User: What is the target, and where does the binder sit? Here are the starting sequences.

Target: MTARTQLLDREVGKALSALSAAAKKGLGDPVLAELVMIRASQLNHCAFCLDMHLALARKNGEGEERLGLLAAWEEAADLYDGRERAALALTEAMTVLTEGFVPDEVYEEAAVHFDDGELAHLIGLITVINSWNRLMVSRRVPPGGYTP

Binder: DRERRRRRNQALLNDLILASLYFLSQLPDVDVDEFEDAVDDAEDLDDDEYLEAIRETFLALAERARARGDSNADVAVRHFRHYYNRVRRLMQQ

The two are predicted to dock like this:
């Protein structure tokens, strides 16, 4: 896969970096943030982002069982608490948006587990990781951390 | 030819800059404006000097984050080094 070369990304990248920092700080839950970013990256098939967030999650102590089963979390629900499951459901709805939009029951369940400020930052985090996924995939940026 | 190589090196350096912005976005207290300013200041250097300026700036910012206790800094540096080394090798082809 060959990386693409359009330069207009630097200002966009800077803006996305600022949104990422704001969303992560405002959510205040780095374990959950990595699960959200991994799941979105899986759904968007972004190897660059997925490689990075798997490494970050492992550095922060995330277990291989939870990481390995995350792509099938609905069938492995006992591995994730209610707050995590609500965030994962919202991540899926907001990422595969045109297949169901954001159903009321998904949004309402998130509102049970996240106060208004947390929910706003969770939505911001899902938005920014989806934006990064699209930027990296459209430019064919390869994963950087893989070593055979 | 020289123009084709220059365009290719420019593309590789821009990919490294984009990846660097992504890695720095995982370090919430890092000022990405500082990275962008240093990259802008260095962009007229030759390709090897520009590459080195990107590396020096990234590593300095990541080290400050690590010194402040950001546990993500070591992961960001590891990923940056993989990308930096890839770009450097491809520029030398």
């Amino acid at each position: 896969m060959t990386a693409r070369t359009q330069l207009l990304d630097r200002e966009v990248g800077k803006a996305l970096s600022a949104l990422s920092a704001a969303a992560k700080k405002g959510l205040g839950d780095p374990v959950l943030a990595e699960l959200v970013m991994i799941r979105a990256s899986q759904l968007n098939h972004c190897a660059f982002c997925l490689d990075m967030h798997l490494a970050l999650a492992r550095k922060n102590g995330e277990g291989e069982e939870r990481l390995g089963l995350l792509a099938a979390w609905e069938e492995a629900a006992d591995l994730y608490d209610g707050r995590e499951r609500a965030a994962l459901a919202l991540t899926e709805a907001m990422t595969v948006l045109t297949e169901g939009f954001v159903p009321d029951e998904v949004y309402e369940e998130a509102a049970v587990h996240f106060d208004d400020g947390e929910l706003a930052h969770l939505i911001g985090l899902i938005t920014v990781i989806n934006s990064w996924n699209r930027l990296m995939v459209s430019r064919r940026v390869p994963p950087g951390g893989y070593t055979p | 030819d020289r123009e084709r190589r220059r365009r290719r090196n420019q593309a590789l350096l821009n990919d490294l800059i984009l990846a660097s912005l992504y890695f720095l976005s995982q370090l919430p207290d890092v000022d990405v404006d500082e990275f962008e300013d240093a990259v802008d200041d260095a962009e007229d250097l030759d390709d090897d000097e520009y590459l080195e300026a990107i590396r020096e700036t990234f590593l300095a910012l990541a080290e400050r984050a690590r010194a402040r206790g950001d546990s993500n800094a070591d992961v960001a540096v590891r990923h940056f080094r993989h990308y930096y080394n890839r770009v450097r090798r491809l520029m030398q082809q």

Model: The target is a carboxymuconolactone decarboxylase-like domain-containing protein. The helical minibinder covers a hydrophobic patch around target Phe48, Met52, Trp132 and Met136, bordered by lysines and arginines. All structures and binding outcomes here are computational estimates, and none has been measured.

User: With binder leucine 18 to glutamine, does the binder become less sticky?

Model: Yes, it is predicted to be less sticky. Leu18 rests against target Trp132 and Met136, whereas Gln18 meets Leu8, Leu135 and Arg139. Losing that hydrophobic packing probably costs more than the new contacts return.

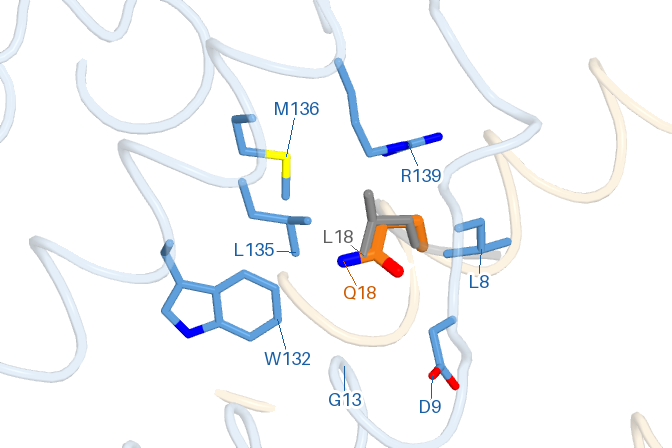
Leucine 18 to glutamine near target Trp132 and Met136, with the old side chain gray, the new one orange and target residues blue. In every panel, a dashed line is a polar contact in that particular model; the description keeps to bonds found in a majority of the models.

User: Would tyrosine 22 to histidine, with aspartate 74 to glutamate, tighten or loosen the grip?

Model: Loosen it, in the model. His22 loses tyrosine's contact with target Cys49 and its hydrogen bond to His53, while Glu74 keeps the salt bridge to target Lys59. Neither substitution can be blamed alone.

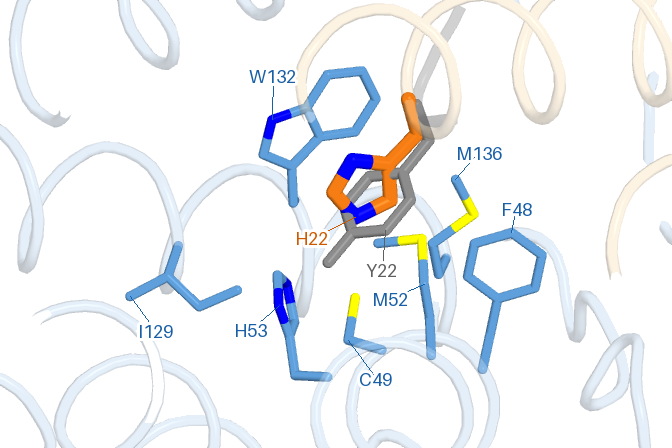
Tyrosine 22 to histidine among target Phe48, Cys49, Met52 and His53.

User: Beneficial, detrimental or neutral: leucine 21 to glutamate, serine 25 to threonine, glutamine 26 to histidine and histidine 82 to glutamine?

Model: Detrimental, by prediction. Glu21 gives up leucine's packing on target Gly13 and the backbone hydrogen bond to Ser17, a plausible cost. The other three keep or extend their contacts, though the effects cannot be separated.

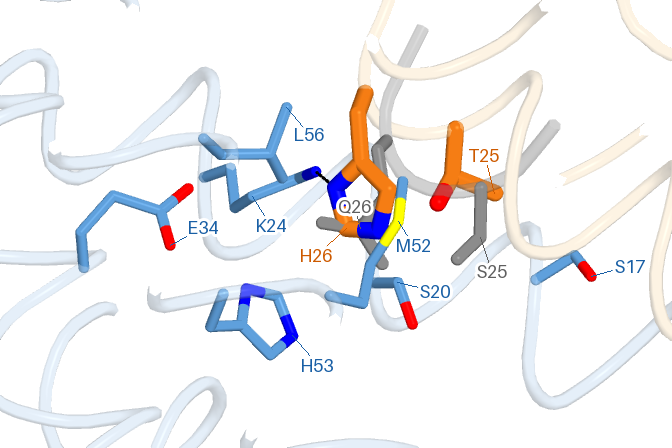
Glutamine 26 to histidine and serine 25 to threonine near target Ser17, Ser20 and Lys24.

User: Does asparagine 14 to alanine make it less sticky?

Model: No, predicted stickiness is about equal. Asn14 lies against target Leu7, while alanine only grazes Gln6 and Leu8. That contact seems to matter little in this design.

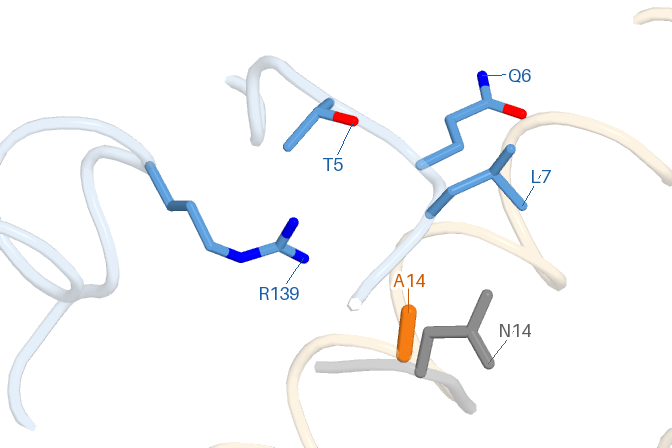
Asparagine 14 to alanine beside target Gln6 and Leu7.

User: Would asparagine 14 to glutamate tighten or loosen the grip?

Model: Neither, the prediction suggests. Glutamate also leaves target Leu7, brushing Gln6 without forming a salt bridge. The working design is still the starting sequence.

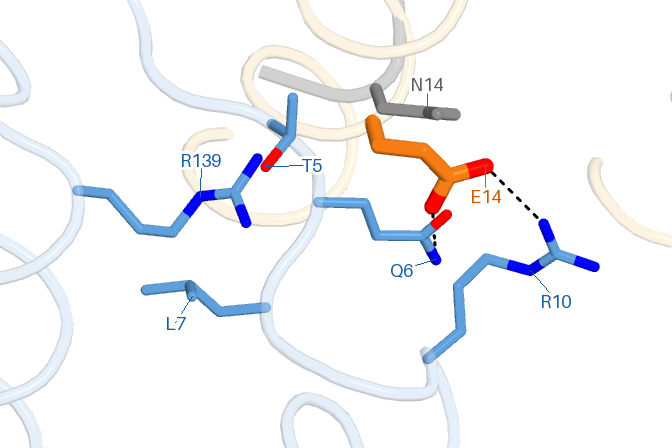
Asparagine 14 to glutamate near target Gln6, Leu7 and Arg10.

User: Which label fits serine 25 to glycine?

Model: Beneficial, as computed, so it enters the working design. Serine presses against target Ser17, whereas glycine makes backbone hydrogen bonds to Ser17 and Ala21. Having no side chain probably lets the helices approach closely, outweighing lost hydrogen bonds to target Asn60 and Asp51.

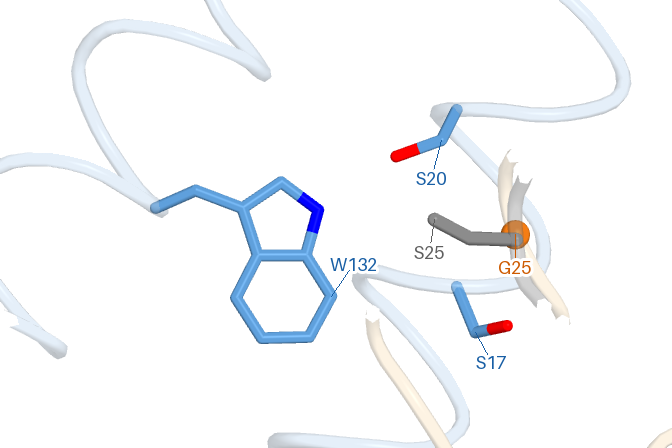
Serine 25 to glycine opposite target Ser17 and Ser20.

User: Is it less sticky with glycine 25 to alanine?

Model: Yes, it is expected to be. Alanine touches target Ser17 and both backbone hydrogen bonds disappear, although the bonds to target Asn60 return. Even a methyl group seems too much here, so Gly25 stays.

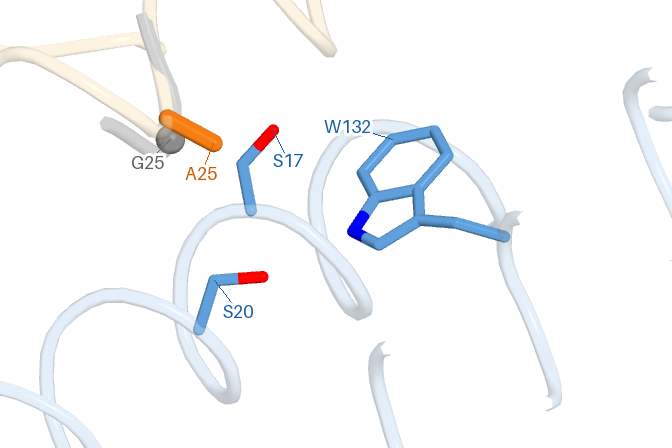
Glycine 25 to alanine facing target Ser17 and Ser20.

User: What happens to the grip with leucine 18 to histidine, glutamate 36 to valine, aspartate 40 to asparagine and tyrosine 84 to phenylalanine?

Model: The modelled grip tightens, and all four are carried forward. His18 leaves target Trp132 and Met136 for Leu8 and Arg10, hydrogen-bonding to the backbone of Asp9. Binder Asn14 also bonds to target Leu8's backbone. Val36 and Asn40 give up salt bridges to target Arg10, though Asn40 hydrogen-bonds to it, and Phe84 makes no lasting contact. Anchoring the target's N-terminal loop may explain the gain, but no substitution earns individual credit.

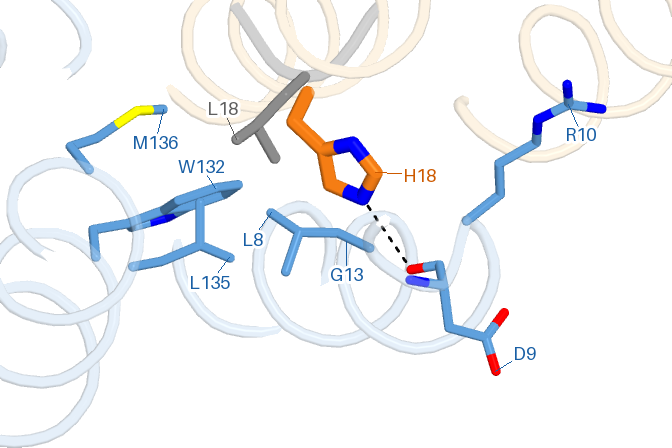
Leucine 18 to histidine near target Leu8, Asp9, Arg10 and Trp132.

User: How would you label glutamine 10 to tyrosine, glycine 25 to methionine, proline 28 to methionine and alanine 76 to tryptophan?

Model: Strongly detrimental, by prediction. The binder cannot be placed reliably, so the new contacts are unknown. Methionine plausibly crowds the close approach to target Ser17, but all four side chains grow, and any could contribute.

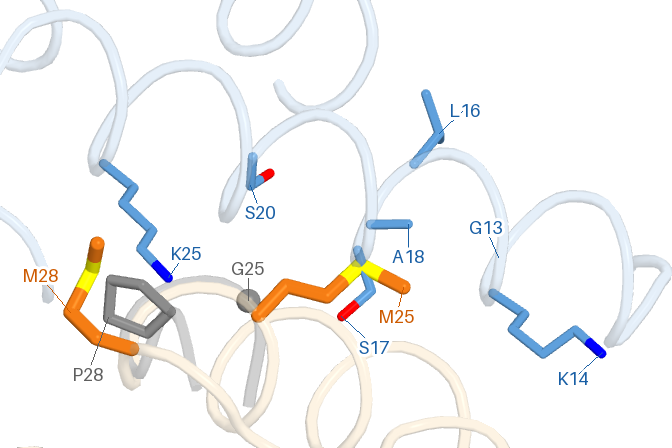
Glycine 25 to methionine and proline 28 to methionine, laid onto the earlier design's pose near target Ser17, Ser20 and Lys25.

User: Does asparagine 14 to phenylalanine, with aspartate 29 to tyrosine, make it less sticky?

Model: Yes, far less in the model. Phe14 loses the hold on target Leu7 and Leu8, and binder His18 loses its bond to target Asp9. Tyr29 replaces a salt bridge to target Lys25 with simple packing. Either loss could matter.

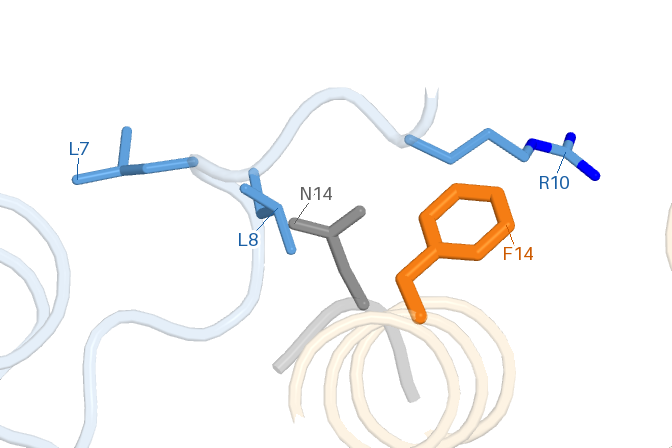
Asparagine 14 to phenylalanine beside target Leu7, Leu8 and Arg10.

User: Would asparagine 72 to aspartate tighten or loosen the grip?

Model: Tighten it, according to the prediction, and Asp72 joins the working design. It keeps asparagine's contact with target Leu56 and adds salt bridges to Lys24 and Lys59. A similarly sized but negative side chain appears well suited to these two lysines.

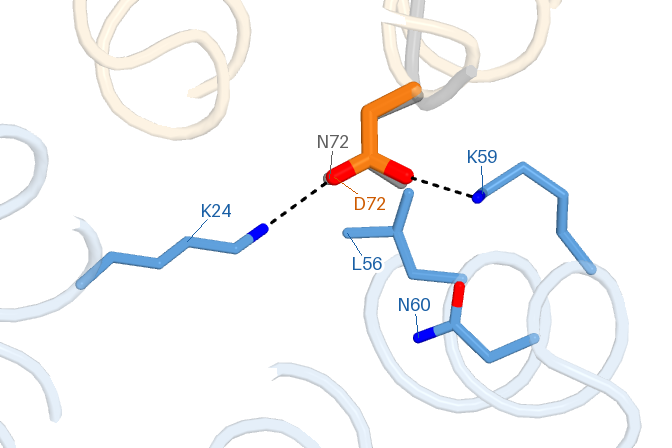
Asparagine 72 to aspartate near target Lys24, Leu56 and Lys59.

User: Choose a label for glutamine 10 to methionine with asparagine 14 to valine.

Model: Strongly detrimental, as computed. Met10 loses an already faint contact with target Leu7. Val14 merely skims target Thr5, and its side chain cannot hydrogen-bond to Leu8. Asn14 was replaceable earlier, so it may matter more now that it makes this bond, though Met10 could share the blame.

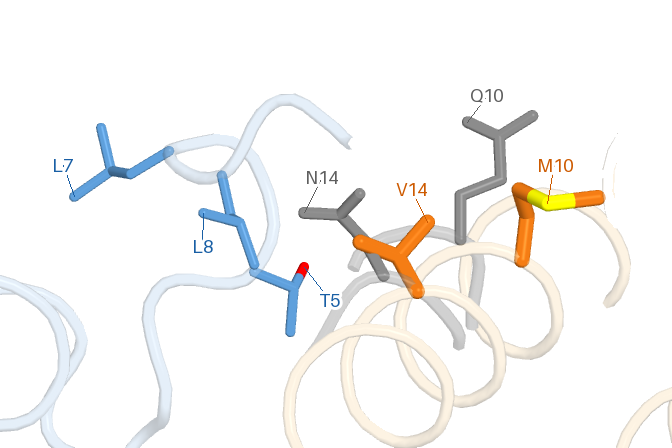
Asparagine 14 to valine and glutamine 10 to methionine near target Thr5, Leu7 and Leu8.

User: Is it less sticky with alanine 19 to isoleucine and proline 28 to aspartate?

Model: No, it is predicted to be stickier, and both are kept. Ala19 reaches only target Phe48, while isoleucine also reaches Met136 and Val141. Asp28 adds a salt bridge to target Lys25, which proline only touches. Fuller packing and charge pairing may both help.

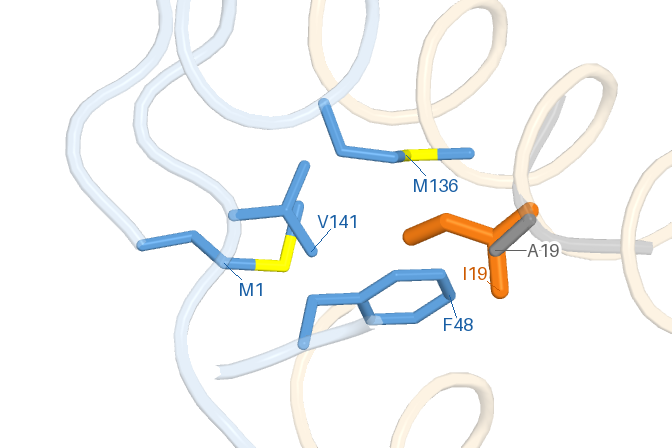
Alanine 19 to isoleucine among target Phe48, Met136 and Val141.

User: Would tyrosine 22 to glutamine tighten or loosen the grip?

Model: Probably neither, in the model, so Tyr22 stays. Glutamine keeps target Met52, Trp132 and Met136 but loses Phe48, Cys49 and the hydrogen bond to His53. The contacts do not explain this tolerance, which cautions against blaming the earlier histidine result on those losses.

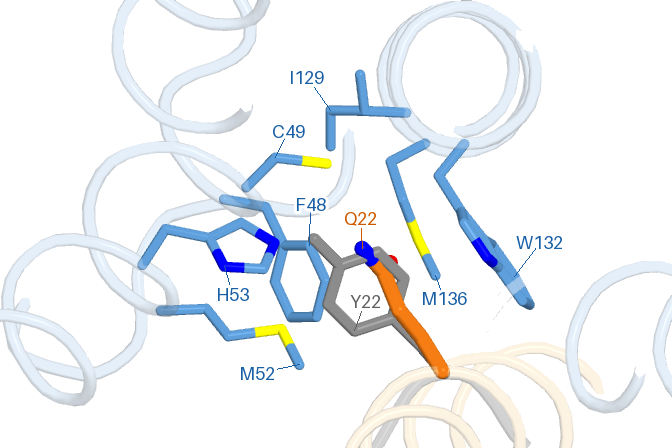
Tyrosine 22 to glutamine among target Phe48, Met52, His53 and Trp132.

User: And the label for histidine 82 to tyrosine?

Model: Neutral, by prediction, so His82 remains. Both rings lie against target Gly144, and the larger one finds no new partner.

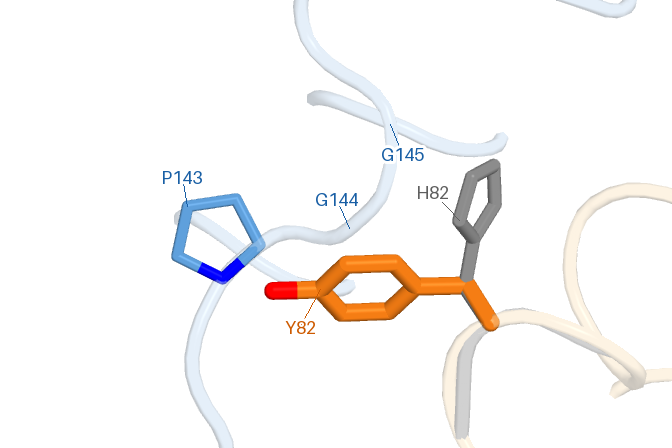
Histidine 82 to tyrosine beside target Pro143, Gly144 and Gly145.

User: Which design is best overall?

Model: The working design from the round that introduced Ile19 and Asp28. It also carries His18, Gly25, Val36, Asn40, Asp72 and Phe84. Its interface is confidently modelled, and it is predicted to bind far better than the start.

Final binder: DRERRRRRNQALLNDLIHISLYFLGQLDDVDVDEFVDAVNDAEDLDDDEYLEAIRETFLALAERARARGDSDADVAVRHFRHYFNRVRRLMQQ

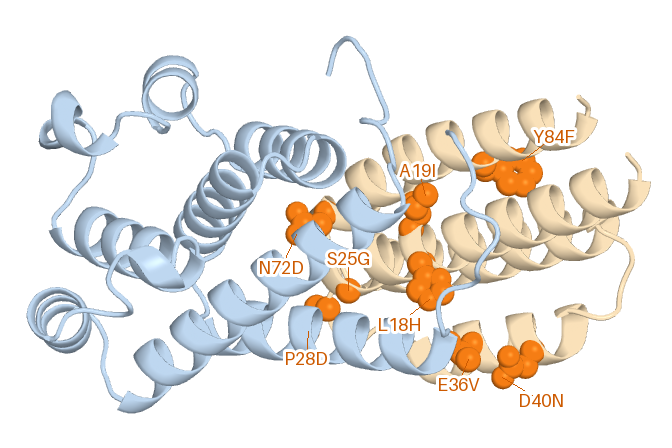
The final complex, with the target pale blue, the binder pale orange and side chains that differ from the start as orange spheres.

User: What does this target want from a binder?

Model: The predictions favor hydrophobic cover for the target's Phe48, Met52 and Met136 patch, supplied by binder Ile19, Tyr22 and Phe23, although glutamine is tolerated at 22. They favor glycine at binder position 25, against target Ser17, and acidic residues at 72 and probably 28 and 29, facing the target's lysines. Binder Asn14 and His18 appear useful as hydrogen-bond partners for the target's N-terminal backbone.

They argue against a side chain at 25 and against glutamine in place of Leu18. On less direct evidence, they also disfavor a charge at 21 and hydrophobic replacements for Asn14 once it bonds to the target's loop.